# Substitutions in a minibinder against Aciduliprofundum archease

The target was the protein archease from Aciduliprofundum, and the binder was a helical miniprotein of 87 residues.

Target sequence: MKPYEIFDHTADVGIIVRGESLEELFEKAAYGMFDIILNADKIEPAGKYKVKLSSPTLNDLFVDWLSELLYVFSTELFVMGKFDVRIKEDKNGYYLEAICWGEPYKRRKHGIKTEIKAVTYHELVVDPEKGYAKVLFDI

Starting binder sequence: MTREELEDIERFLLEQIEEVRRASAGRPDPRADAFKLAVAVIQRARERYGSSPGAQSLRAQLHEVLRAHRDFEVVARALLEVIRAAM

The site combined a target helical face, bearing acidic D60, D64, E68 and E76 alongside L70 and Y71, with neighbouring strand and loop residues, including K117 to H122 and D138. The starting binder met it with helices 2 and 3 and the loop after helix 3.

All structures were computational predictions, and each effect was computed from the modelled interface rather than measured. Each round introduced substitutions into the working design, the best binder so far, and was compared with it.

## Round 1: V39M, R59H, R70Q

The predicted effect of V39M, R59H and R70Q was strongly negative. Binder R70 had formed salt bridges with target D60 and D64 and a hydrogen bond with target Y121, whereas Q70 held no stable contact. The binder adopted a different pose, with M39 against target S67 and Y71 and H59 hydrogen-bonded to target D64. Losing a positive charge beside the acidic patch plausibly contributed, although no substitution was isolated.

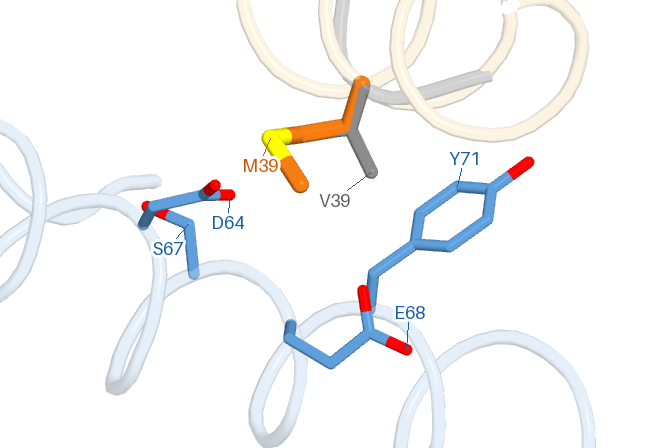
V39M near target D64, S67, E68 and Y71, with the old binder superposed on the new pose (old side chain gray, new side chain orange, target residues blue). In every panel, a dashed line is a polar contact in that particular model; the text goes by what most predictions agree on, which may be fewer bonds.

## Round 2: E64D

E64D was expected to make no appreciable difference. Binder position 64, in helix 3, made no persistent target contact with either side chain, and the shorter aspartate preserved the charge. The starting sequence remained the working design.

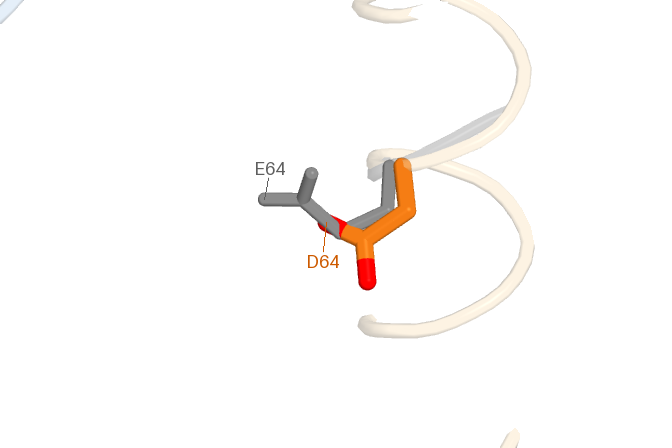
E64D in the binder, with no target residue near enough to draw.

## Round 3: F35Y, Q43D, R46H, R70E

Together, F35Y, Q43D, R46H and R70E were expected to hurt greatly. The variant could not be placed reliably on the target. Previously, binder F35 had nestled among target S67, L70, Y71, K117 and A118, while binder Q43 and R46 had hydrogen-bonded to the target backbone at S74 and T75. An added hydroxyl may have fitted poorly at position 35, and binder E70 would probably be repelled by target D60 and D64.

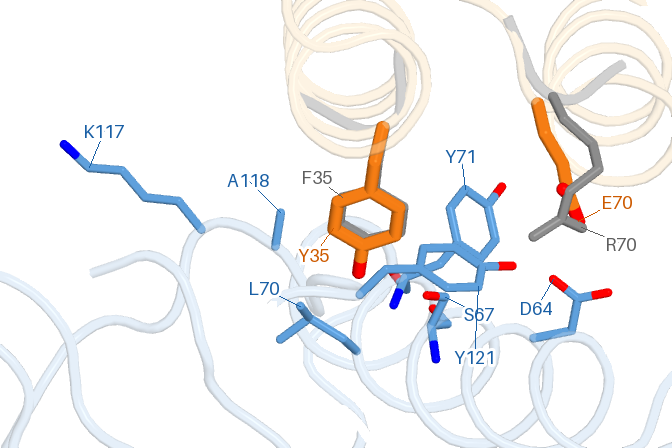
F35Y and R70E, overlaid on the earlier pose, with target D64, L70, Y71, K117 and Y121.

## Round 4: D29E, R31N, R67N

D29E, R31N and R67N had a large negative predicted effect. No dependable binding arrangement emerged. Binder D29 had only grazed target H122, but binder R31 had rested against target Y121, and binder R67 had paired with target E68. Short, neutral asparagines probably could not supply the reach or charge of these arginines.

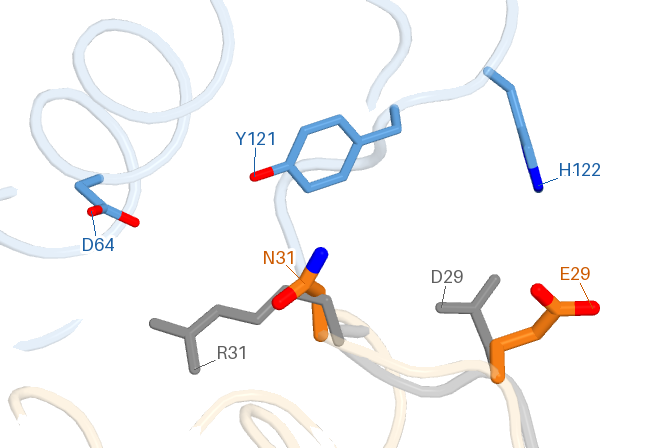
R31N and D29E, superposed on the earlier pose, with target D64, Y121 and H122.

## Round 5: R31G, K36A, R70M

For R31G, K36A and R70M, the predicted effect was sharply negative. The binder's position became uncertain. The substitutions removed the side chain lying against target Y121 at binder position 31, along with the charges pairing binder K36 with target D138 and binder R70 with target D60 and D64. Any of these losses could have mattered, and glycine may also have loosened helix 2.

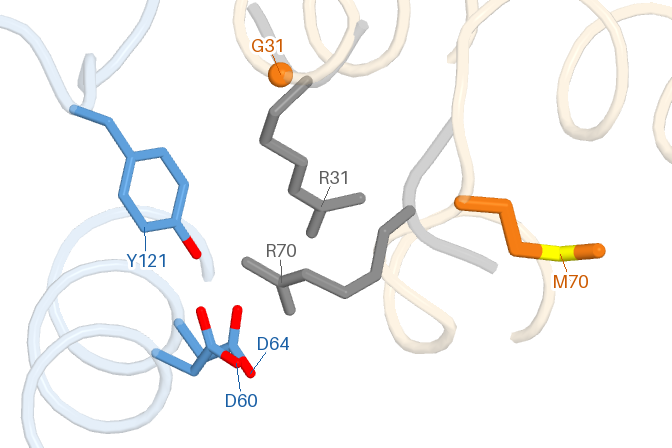
R70M and R31G, placed on the earlier pose, with target D60, D64 and Y121.

## Round 6: D29S, F35K, V39S

The combination of D29S, F35K and V39S was expected to hurt substantially. Binder K35 formed salt bridges with target D64 and E68 but gave up the phenylalanine's contacts with target L70, Y71, K117 and A118. In the shifted pose, binder S29 met target Y121 and binder S39 met target Y71, while binder Q43 lost its hydrogen bond to the backbone of target S74. New ion pairs apparently did not compensate for the disrupted fit.

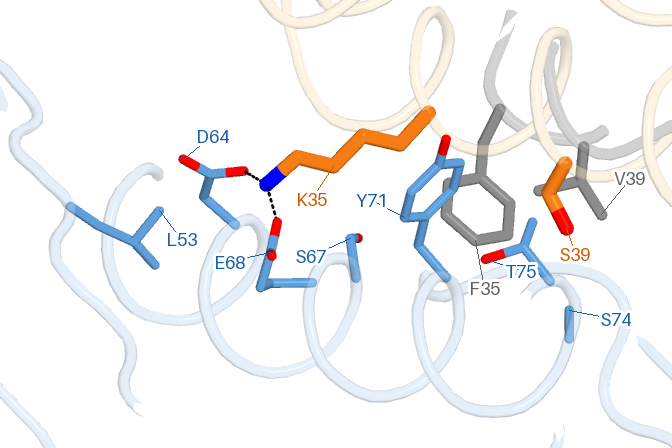
F35K and V39S with target D64, S67, E68, Y71 and S74.

## Round 7: H63V

On its own, H63V had a negative predicted effect. Binder H63, in helix 3, had both touched target Y71 and hydrogen-bonded to target E68. Valine retained the contact with the tyrosine, but its nonpolar side chain could not form the hydrogen bond, which suggested that this polar interaction was useful.

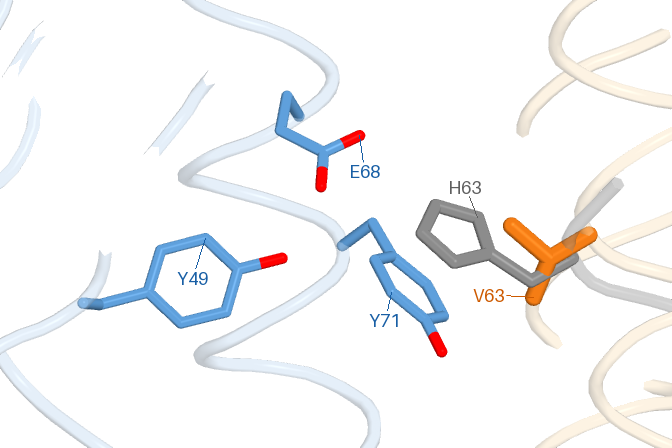
H63V beside target Y49, E68 and Y71.

## Round 8: F35H, K36R, R67E

F35H, K36R and R67E were expected to hurt severely. The prediction yielded no trustworthy pose. Histidine offered a smaller, more polar ring to the patch around target L70 and Y71, and R67E reversed the charge facing target E68. Both seemed likely liabilities, although a cost from K36R, which kept the charge that had paired with target D138, could not be excluded.

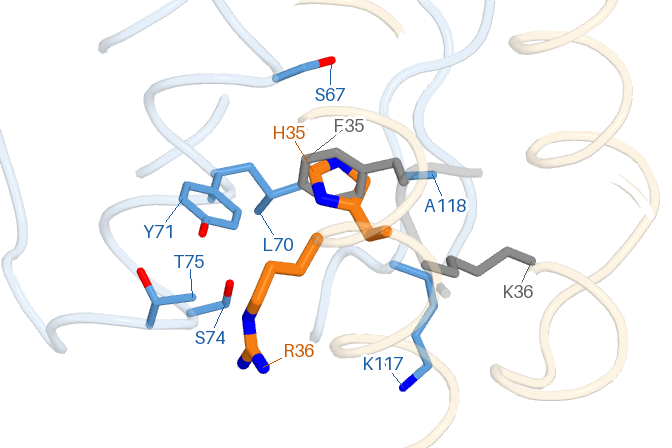
F35H and K36R with target S67, L70, Y71, K117 and A118.

## Round 9: L14F, I17V, E73D, L79M

The predicted effect of L14F, I17V, E73D and L79M was positive, and all four entered the working design. These positions, in binder helices 1 and 4, had no lasting target contact before or after. Elsewhere, binder loop residue R27 gained a salt bridge with target D12 and both hydrogen-bonded to and leaned against target H122, while binder R46 lost its interactions with target E76. Altered packing within the binder may have repositioned the loop, but no single substitution could be credited.

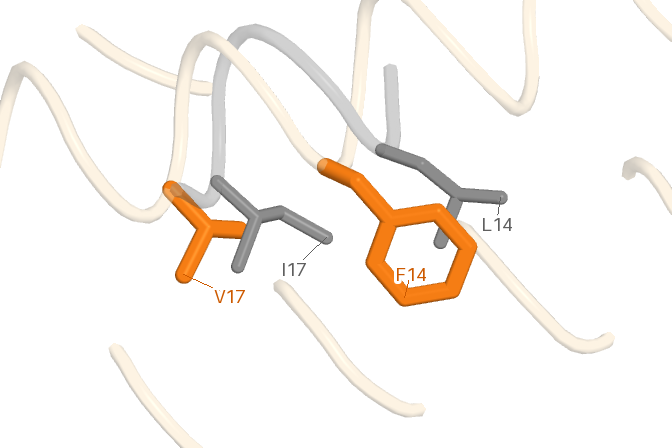
L14F and I17V, with no target residue close enough to show.

## Round 10: S57A, R59A, E64D

Together, S57A, R59A and E64D were expected to help, and they were carried forward. In binder helix 3, positions 57 and 64 still lacked stable target contacts, and position 59 only brushed target Y71 with either side chain. The contacts therefore did not explain the gain, although alanine's preference for helices may have played a part.

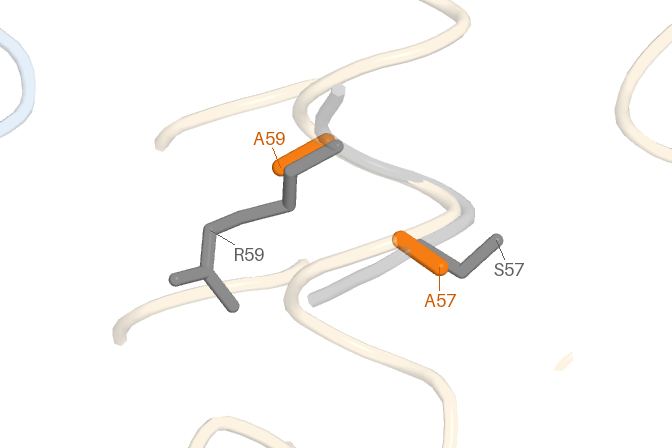
R59A and S57A, with no target residue within drawing range.

## Round 11: R46E, R67A, R70E

R46E, R67A and R70E had a strongly negative predicted effect. The model did not settle on a credible complex. Binder R46 had touched target T75, while binder R67 and R70 had paired with target E68 and with target D60 and D64, respectively. Replacing these arginines with an alanine and two acids probably turned attraction to the acidic helix into repulsion.

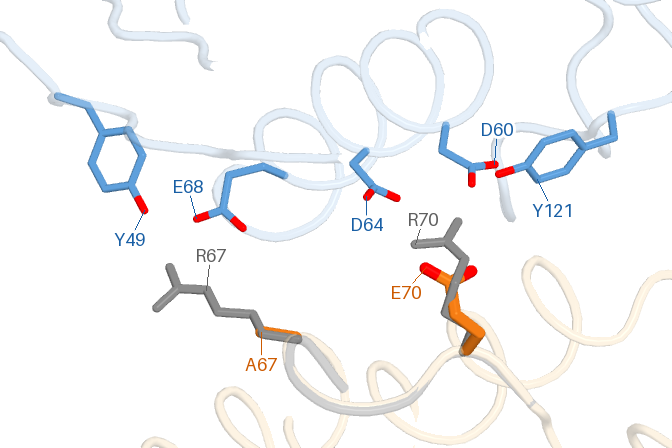
R70E and R67A, overlaid on the earlier pose, with target Y49, D60, D64, E68 and Y121.

## Round 12: A32W, F35T, K36E

Introducing A32W, F35T and K36E was expected to hurt greatly. The resulting pose was unreliable. In helix 2, tryptophan may have been too bulky where binder A32 had sat against target T120, and threonine too small to replace the ring of binder F35. K36E also put an acid where a lysine had paired with target D138. These possible costs could not be separated.

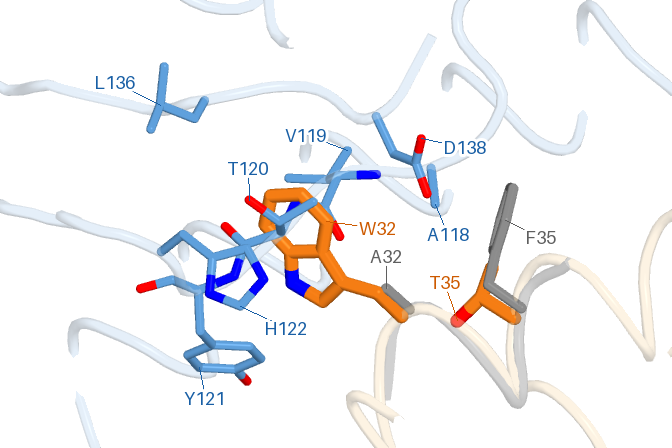
F35T and A32W, superposed on the earlier pose, with target A118, T120, Y121, H122 and D138.

## Round 13: R27Q, F35I, A59V

With R27Q, F35I and A59V, the predicted effect was large and negative. How the variant would sit on the target was unresolved. Glutamine lacked the charge that had linked binder R27 to target D12, and isoleucine, though hydrophobic, may have been a poor match for the space occupied by the flat ring of binder F35. Binder A59 had made only glancing contact with target Y71.

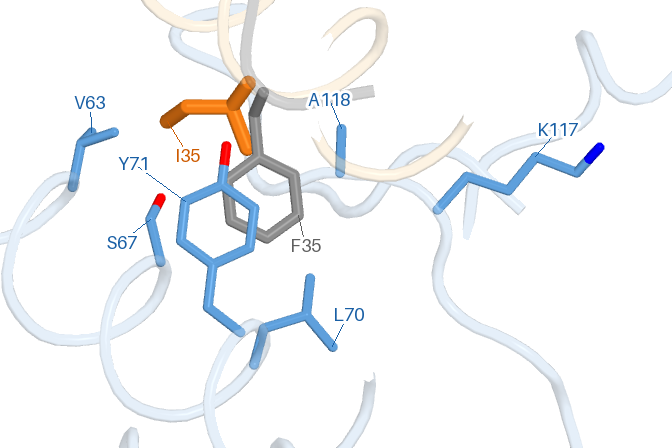
F35I with target V63, S67, L70, Y71, K117 and A118.

## Round 14: R67Q

R67Q alone was expected to hurt substantially. The salt bridge from binder helix 3 to target E68 gave way to a marginal contact. The pose also shifted, and binder R27 lost its hold on target D12 and H122. This suggested that the charge and reach of binder R67 helped to orient the whole binder, consistent with the unfavorable combinations containing asparagine, glutamate or alanine there.

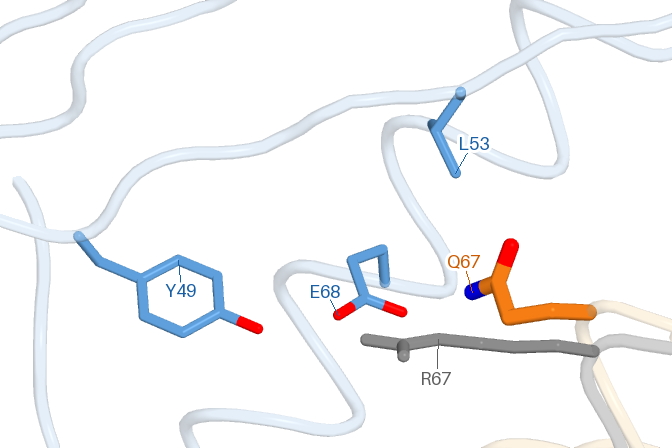
R67Q near target Y49, L53 and E68.

## Round 15: I42H

I42H had a positive predicted effect and joined the working design. In binder helix 2, histidine preserved the isoleucine's contacts with target Y71 and T75 and added a hydrogen bond to Y71. Binder V39 and L66 also closed against that tyrosine, and V39 against target S74, although binder R46 lost contact with target T75. A polar ring seemed well suited to a tyrosine, which offers both an aromatic surface and a hydroxyl.

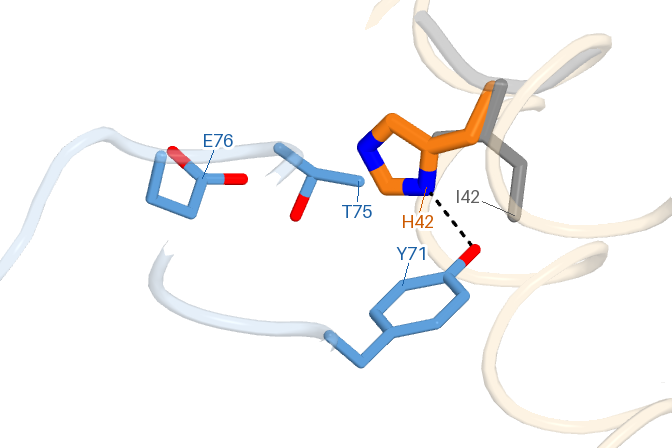
I42H beside target Y71, T75 and E76.

## Round 16: A38F

For A38F, the predicted effect was strongly negative. Binder A38, in helix 2, had scarcely reached target Y71. Phenylalanine lay against it, but binder V39 and H42 lost their contacts with that tyrosine, including the hydrogen bond. The larger ring appeared to crowd out better partners, and gains elsewhere, such as a hydrogen bond from binder R27 to target H9, did not compensate.

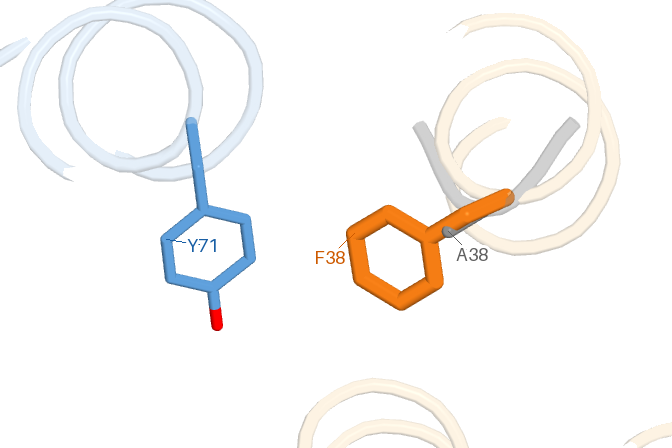
A38F next to target Y71.

## Round 17: K36L

K36L was expected to hurt severely. It left the binder without a well-defined placement. Binder K36, in helix 2, had lain along target K117, A118 and D138 and formed a salt bridge with D138. Leucine supplied hydrocarbon surface but was shorter, branched and uncharged, so the position probably depended on lysine's reach and charge.

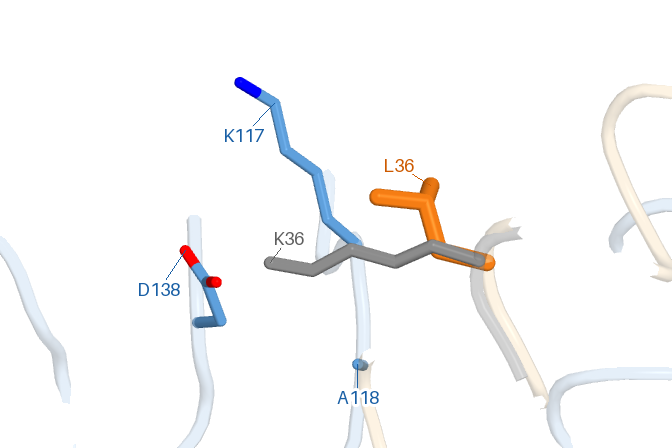
K36L, placed on the earlier pose, with target K117, A118 and D138.

## The final design

The best design was the one from round 15, carrying L14F, I17V, I42H, S57A, R59A, E64D, E73D and L79M. Relative to the start, their combined predicted effect was strongly positive, and the interface was modelled with confidence.

Final binder sequence: MTREELEDIERFLFEQVEEVRRASAGRPDPRADAFKLAVAVHQRARERYGSSPGAQALAAQLHDVLRAHRDFDVVARAMLEVIRAAM

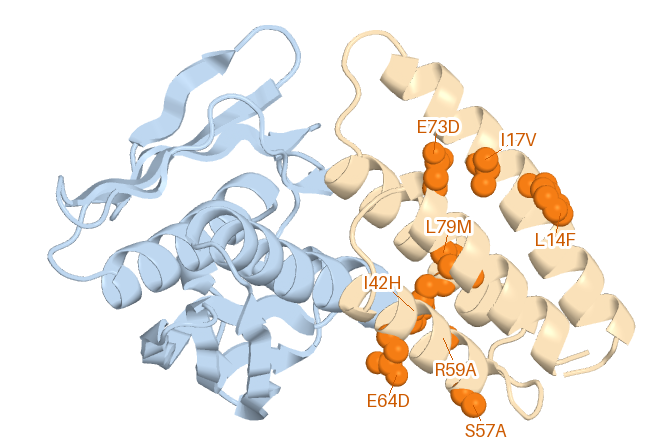
The whole final complex, with the target in pale blue, the binder in pale orange and side chains that differ from the start as orange spheres.

## What the predictions favored

The predictions favored long, positively charged side chains opposite the target's acids. Single substitutions gave the clearest support for binder K36 facing target D138 and binder R67 facing target E68. Binder R70 (with target D60 and D64), R27 (target D12), R31 (target D64) and R46 (target E76) extended this pattern in the final model, but were changed only in combinations.

Around target Y71, the preferred arrangement joined close packing with hydrogen bonding. Histidine was favored at binder positions 42 and 63, where it touched the tyrosine and hydrogen-bonded to target Y71 and E68, respectively. Binder V39 and L66 supplied nonpolar contact, and position 38 fared far better as a small alanine than as phenylalanine. Binder F35 spanned the target helix and the strand at K117 and A118. Every variant replacing it fared much worse, although each carried other substitutions. Some gains also came from positions with little or no target contact.

The predictions argued against neutralizing or reversing the interface's positive charges, removing its histidine hydrogen bonds, or adding bulk that displaces the existing partners of target Y71.